# Side-chain swaps in a minibinder against a YdhG-like protein

The target was a YdhG-like domain-containing protein from a Chloroflexota bacterium.

Target sequence: MAPTARRRTATTVATYIAALPADQARSLRRLRDTILATAPGGVTEVSYGVPGIRFPNGGRVHFGSRRGGLSLYAGHVSALFAHELTGFTIAGTTIHFTPDHELPIALIKRITRAVLARADERAATAKKRR

Starting binder sequence: MSLKEILEKLLEIAAEYIEEFGPEAKDFEKIFPAGIEMIEDENIKKKDIENLIKLAKKKAKKSKETLKKLEELEKELNQ

Predicted structure:
């Protein structure tokens, strides 16, 4: 499988995922579908070459493939889950996982809700500082 | 190029490097989330982009292509 251009030129999350090995594709579909089910109104998009989901309140998550596994980019709210993430590698705020060692569904839901709550707080703070 | 466009190119470069080198890009992986936050908060400053590019150049040891892209981007920033 050529590691070249196909992932970096994908314009939709679906086409990005379709270019991955089957186990990675299934794992990212599981992640995507769990997030969308948790936060209705999310819109999939590819930004900066990386798939993600944008929520109506301005919150976002990103996810993708990397050598050695998969990444979830949920931002600073990831620190709230440090105890639950002890079995996973974390780089700054990026959570690494693999198709053989996935984040539990319940944890994905809680992270998603935390992303939404932070976005609500940012929106409220921005209006107050206006 | 606008500051936002320069930052967006930096994020693309970071994403490519992380995808290629994975575990070996651990410190480099911090750049992508930081840049995303700047965009989401609509708080994009030249100094912050410059600092991220410098960090990226310091950490992109395994790829001459990535270093060349970062140097070109830094040149764009300082025009």
């Amino acid at each position: 499988m050529a590691p070249t251009a196909r992932r970096r030129t994908a314009t939709t999350v679906a086409t990005y995922i379709a270019a991955l090995p089957a186990d990675q594709a299934r794992s990212l579909r599981r992640l995507r579908d769990t997030i969308l089910a948790t936060a209705p109104g999310g819109v999939t998009e590819v930004s900066y070459g990386v798939p993600g989901i944008r929520f109506p309140n301005g919150g976002r998550v990103h996810f993708g493939s990397r050598r050695g596994g998969l990444s979830l980019y949920a931002g600073h709210v990831s620190a709230l889950f440090a105890h639950e993430l002890t079995g996973f590698t974390i780089a700054g705020t990026t959570i690494h996982f693999t198709p053989d060692h996935e984040l539990p569904i319940a944890l994905i839901k809680r992270i998603t809700r935390a992303v939404l709550a932070r976005a609500d707080e940012r929106a409220a703070t921005a209006k107050k500082r206006r | 190029m606008s500051l936002k466009e320069i930052l967006e190119k930096l994020l693309e470069i970071a994403a490519e490097y992380i995808e290629e080198f994975g575990p070996e890009a651990k410190d480099f992986e911090k750049i992508f989330p930081a840049g995303i936050e700047m965009i989401e908060d609509e708080n994009i400053k030249k100094k912050d982009i410059e600092n991220l590019i410098k960090l990226a150049k310091k950490k992109a040891k395994k790829s001459k292509e990535t270093l060349k892209k970062l140097e070109e981007l830094e040149k764009e920033l300082n025009q």

Every structure and outcome described here was computed rather than measured.

## Trial 1

Swapping the binder's E to G at position 8, E to D at position 12 and G to R at position 22 put it behind in the prediction. E8 and E12, in the first helix, had rested against target Y48, while loop residue G22 grazed target R66 and R67. The variant could not be placed reliably, but shorter side chains may have uncovered the tyrosine, and the added arginine may have met repulsion.

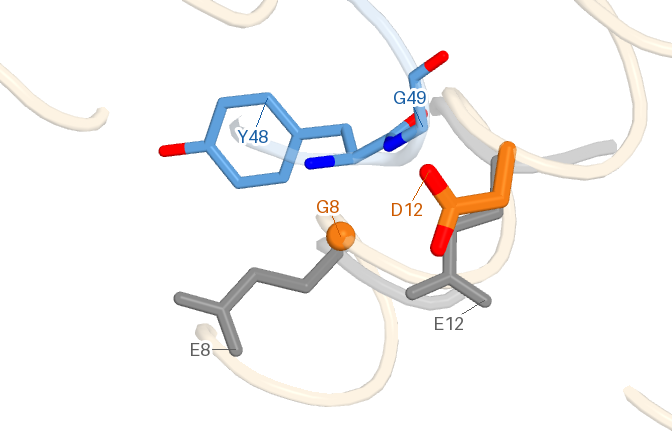
E12D and E8G overlaid on the parent's pose near Y48 and G49, with old side chains gray, new ones orange and target residues blue. Each close-up shows one of several predicted models, with close polar atoms joined by dashes; the discussion ignores those that don't recur across predictions.

## Trial 2

With E to L at position 19, E to Y at position 29 and E to D at position 37, the binder was predicted to bind worse. The glutamates had formed salt bridges with target R7, R66 and R118, respectively. Removing or shortening these acids may have cost electrostatic attraction, though no dependable pose emerged.

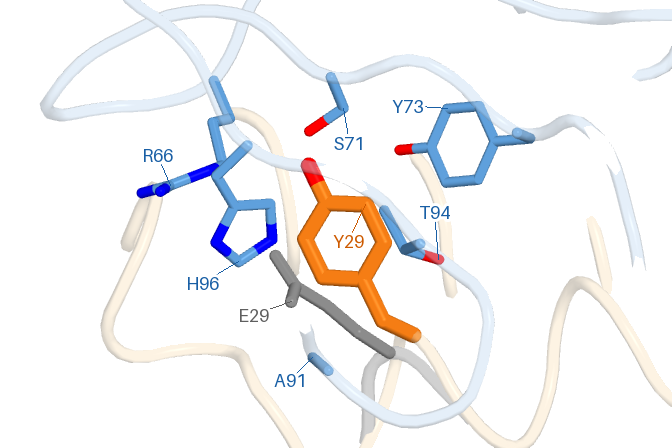
E29Y overlaid on the parent's pose near target R66, Y73 and H96.

## Trial 3

E to D at position 29 and P to N at position 33, both in the second helix, came out far ahead in the prediction. The shorter D29 kept the salt bridge to target R66 but traded H96 for contact with A91 and a hydrogen bond to T94. Where proline had leaned on target Y73, N33 hydrogen-bonded to T93, its backbone and T94. Binder G22 also gained a backbone hydrogen bond to target R66.

Short polar groups apparently suited this threonine-bearing patch, although the credit could not be divided between them. This design became the parent.

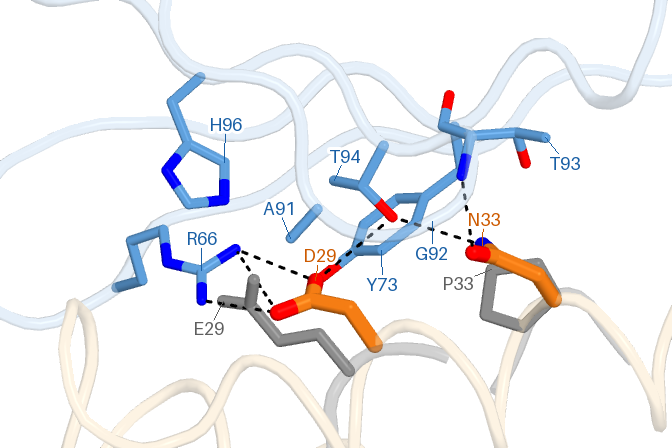
E29D and P33N with target R66, A91, T93, T94 and H96.

## Trial 4

After K to E at position 26 and D to E at position 29, predicted binding was far worse. E26 settled against target A91, which lysine had only brushed. E29 still paired with target R66 but bonded to H96 instead of T94, and binder G22 and N33 lost their bonds to the backbone-linked network around R66 and T93. The extra methylene may have upset that arrangement.

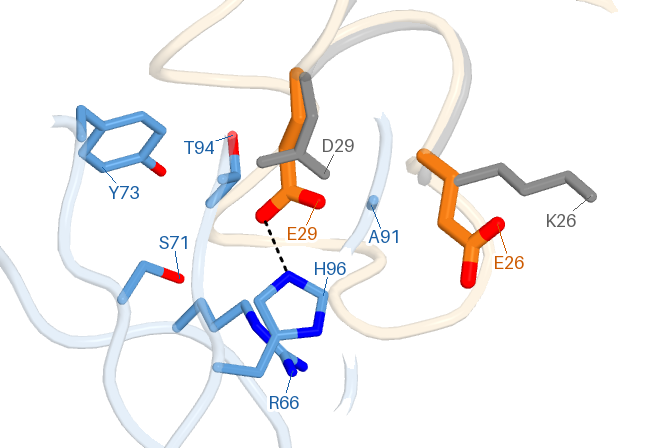
D29E and K26E with target R66, A91, T94 and H96.

## Trial 5

N to Q at position 33, with D to W at position 41, fell far behind in the prediction. Q33 touched target G75 and abandoned T93 and T94, suggesting that the amide needed the right reach. Late in the second helix, W41 replaced a salt bridge to target R122 with simple contact against R122 and T125.

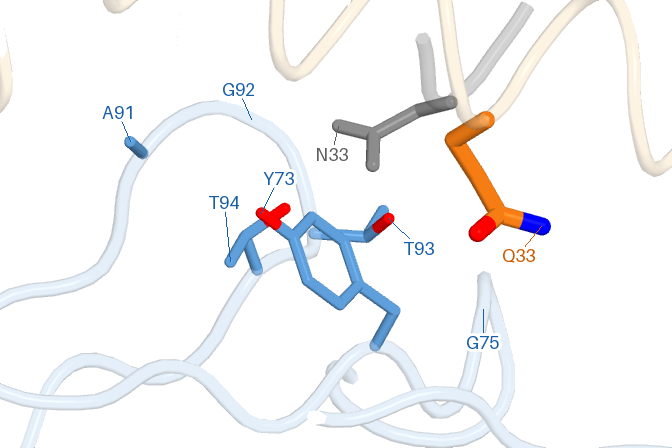
N33Q with target G75, T93 and T94.

## Trial 6

The combination of N to D at position 33, I to L at position 39 and K to N at position 45 was predicted to bind far worse. D33 retained a hydrogen bond to target T93 but lost those to its backbone and T94, plausibly because a carboxylate cannot donate as an amide does. Binder position 39 still touched target Y48, and loop position 45 made no lasting contact either way.

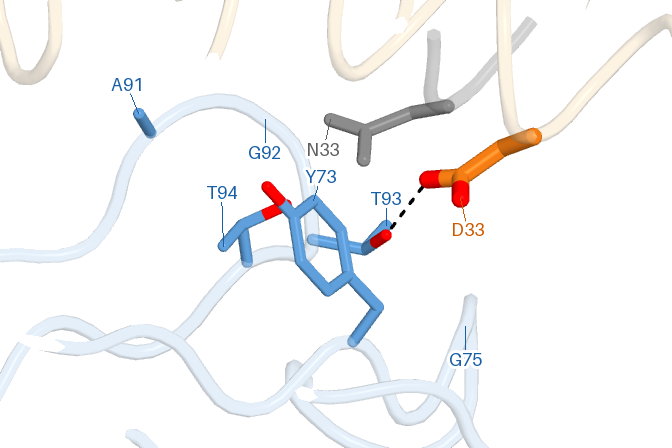
N33D with target T93 and T94.

## Trial 7

E to K at position 19 and D to E at position 29 left the binder behind in the prediction. In the first helix, K19 gave up salt bridges to target R7 and R8 and brought positive charge near R7. E29 again turned to target H96, this time losing R66, and binder N33 again loosened from T93. The repetition pointed to side-chain length at position 29.

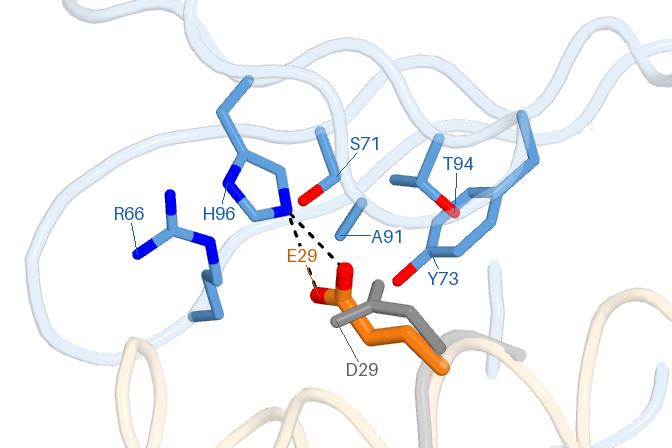
D29E with target R66, T94 and H96.

## Trial 8

Swapping L to I at position 11 and I to H at position 39 made predicted binding far worse. Both still touched target Y48, and H39 added a hydrogen bond to it. Although binder E40 gained a salt bridge to target R60, binder F32 lost Y48, E19 lost R7, and N33 lost the T93 backbone. The new polar contacts seemingly did not repay the wider disturbance.

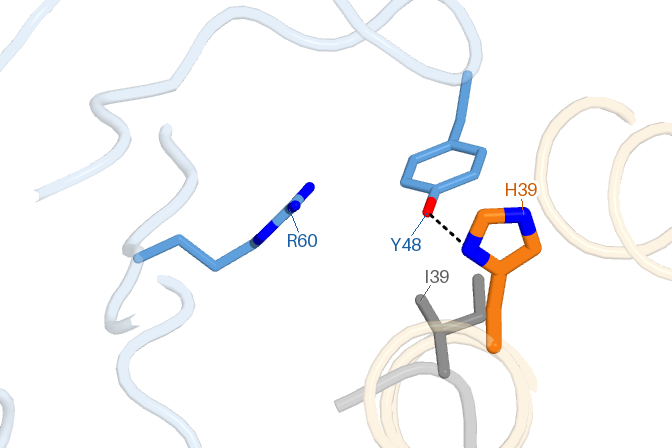
I39H with target Y48 and R60.

## Trial 9

A variant carrying D to Q at position 29 and E to Y at position 37 came out far behind in the prediction. Its placement was uncertain, but both swaps neutralized acids facing target arginines, R66 for binder D29 and R118 and R122 for binder E37. Lost charge pairing was a plausible cause.

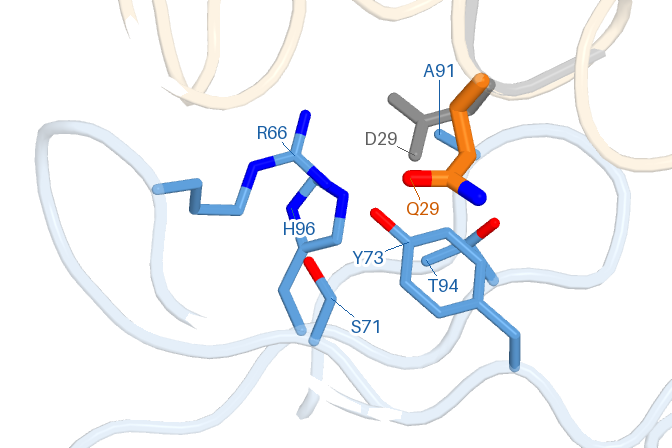
D29Q overlaid on the parent's pose near target R66 and T94.

## Trial 10

With D to M at position 29 and N to G at position 33, the design was predicted to bind far worse. No trustworthy pose was found. Neither replacement offered the polar side chain that had engaged target R66, T93 or T94, and glycine may also have weakened the helix.

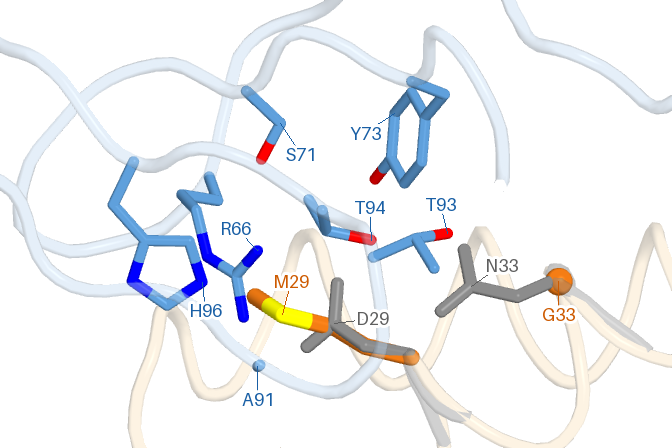
D29M and N33G overlaid on the parent's pose near target R66, T93 and T94.

## Trial 11

L to Y at position 11 and E to K at position 16 dropped the binder far behind in the prediction. Binder L11 had lain against target Y48, and E16 had paired with target R8. Crowding and charge repulsion were possible explanations, but the modelled pose was too uncertain to decide.

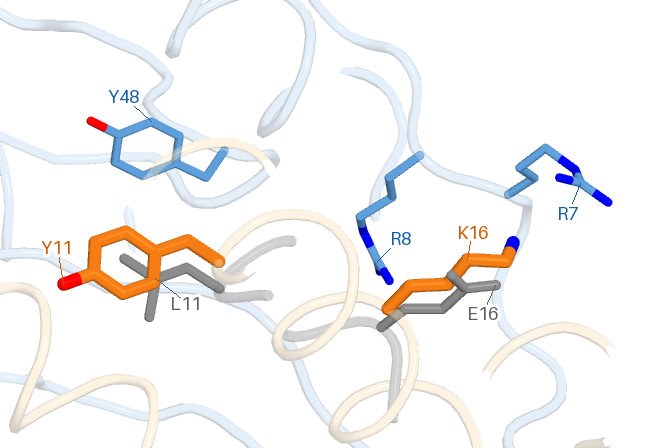
L11Y and E16K with target R7, R8 and Y48.

## Trial 12

Together, E to R at position 19, I to M at position 36 and D to N at position 41 were predicted to bind better. R19 lost the salt bridges to target R7 and R8 but kept its backbone hydrogen bond with R67. In the second helix, M36 reached beyond target Y48 to R60 and H62, while N41 held R122 by a hydrogen bond instead of a salt bridge.

Flexible methionine may have filled the surface better, and those salt bridges appeared dispensable in this combination. All three swaps passed into the new parent.

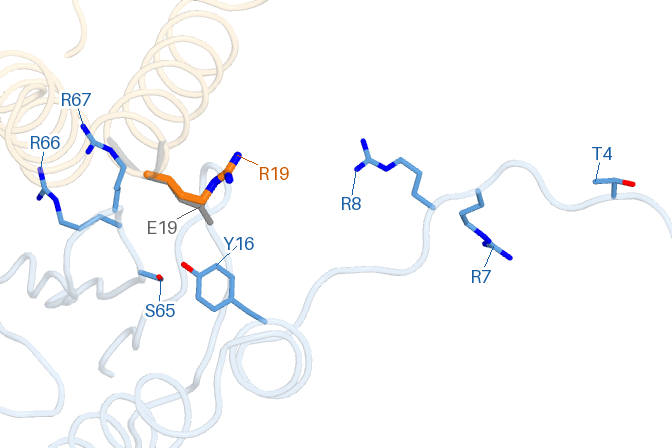
E19R with target R7, R8, Y16 and R67.

## Trial 13

Predicted binding became far worse with L to N at position 11 and M to T at position 36. N11 still met target Y48, but T36 scarcely reached Y48 and H62, and binder N33 lost its bond to the T93 backbone. Smaller, more polar side chains probably covered this aromatic surface poorly.

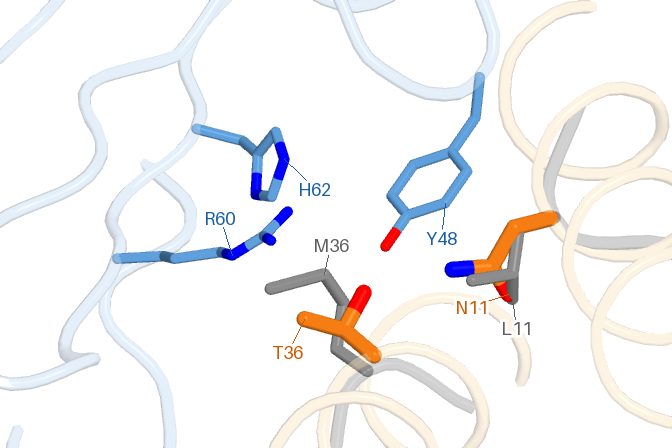
M36T and L11N with target Y48, R60 and H62.

## Trial 14

I to M at position 18 and R to L at position 19 came out far behind in the prediction. At the end of the first helix, I18 had pressed against target R66, and R19 had bonded to R67 through its backbone. With no reliable pose, the contacts left the loss unexplained.

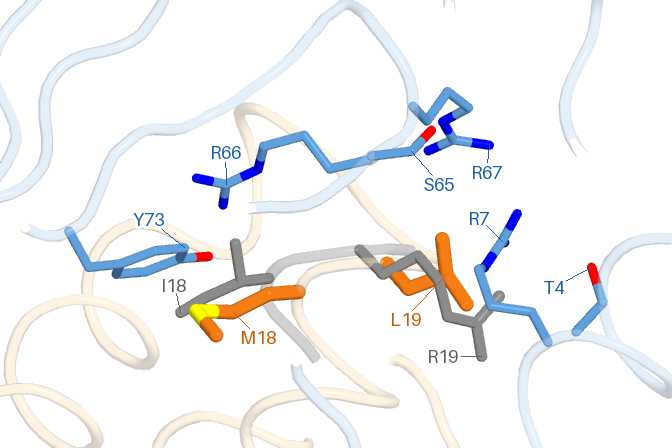
R19L and I18M with target R66 and R67.

## Trial 15

The swaps F to W at position 32, M to L at position 36 and I to M at position 39 were predicted to bind worse. W32 kept target Y48, V50 and Y73, adding H62 and a hydrogen bond to the Y48 backbone. L36 lost target R60, while M39 stayed on Y48. Binder D29 switched its hydrogen bond from target T94 to Y73, and N33 loosened from T93. The larger ring may have gained contacts at the polar network's expense.

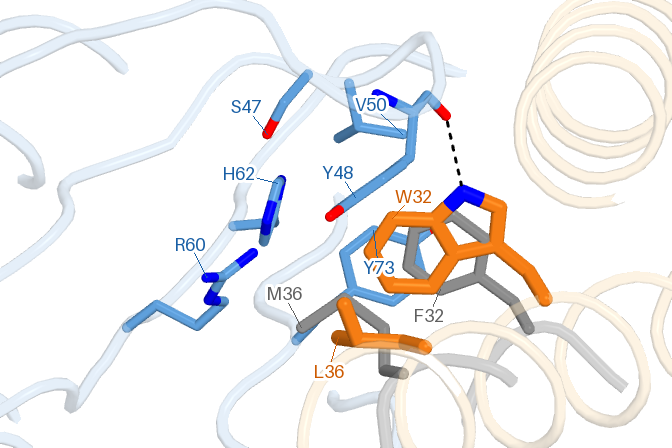
F32W and M36L with target Y48, V50, R60, H62 and Y73.

## Trial 16

P to Q at position 23 and A to Y at position 25 landed behind in the prediction. Both lay around the turn between the helices and hardly touched the target before or after. However, binder F21 and E24 lost their bonds to target R67, while I18 gained a backbone bond to it. The turn had probably changed shape.

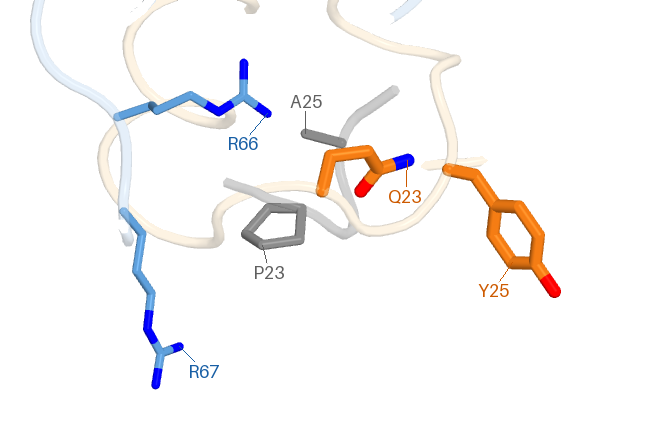
P23Q and A25Y with target R66 and R67.

## Trial 17

With R to S at position 19 and E to R at position 24, the prediction placed the variant far behind. S19 preserved the backbone bond to target R67, but loop residue R24 lost the salt bridge to it. Binder I18, F21 and D29 also lost interactions with target R66, R67 and T94, respectively. Reversing the charge beside R67 may have dislodged this region.

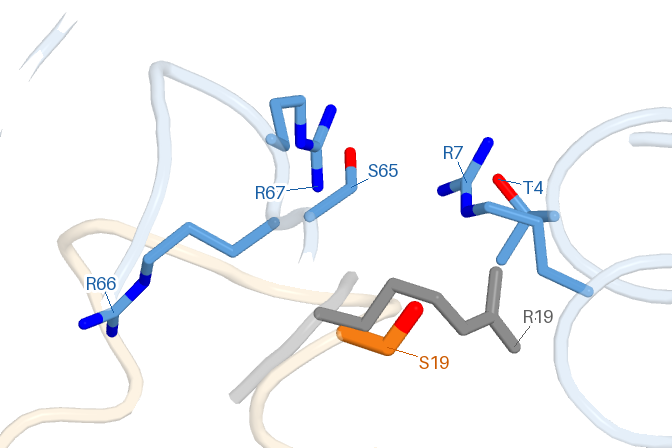
R19S with target R7, R66 and R67.

## Trial 18

L to M at position 11 and K to T at position 26 came out ahead in the prediction. M11 touched target Y48 and T26 touched target A91, as their predecessors had, while binder E37 lost contact with target H76. These contacts did not explain the gain. Both swaps were kept.

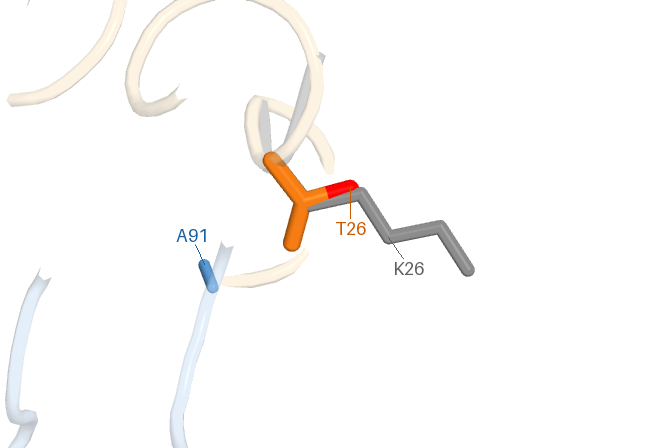
K26T with target A91.

## What the predictions favor

The trial 18 design was the best overall, predicted to bind far better than the start and with a confidently modelled interface.

Final binder sequence: MSLKEILEKLMEIAAEYIREFGPEATDFDKIFNAGMEMIENENIKKKDIENLIKLAKKKAKKSKETLKKLEELEKELNQ

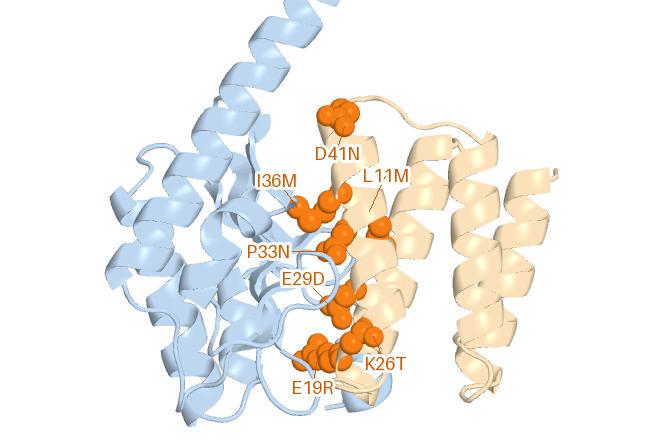
The final complex, with the target pale blue, the binder pale orange and side chains changed from the start as orange spheres.

Because swaps came in groups, individual preferences remained inferences. The predictions most clearly favored a short acid at binder position 29, bridging target R66 and T94, with a short amide at position 33 for target T93 and T94. They also favored nonpolar cover around target Y48 and H62 from binder M11, F32, M36 and I39. Beside target R66 and R67, they favored binder I18, a turn supplying backbone hydrogen bonds and an acid at position 24. Binder E40 and N41 provided polar partners for target R122.

On this evidence, the things to avoid were longer side chains at binder positions 29 and 33, loss of the acid or amide there, polar replacements facing target Y48, and positive charge at binder position 24. Extra contacts were not favored when they came with a disrupted network around target T93 and T94.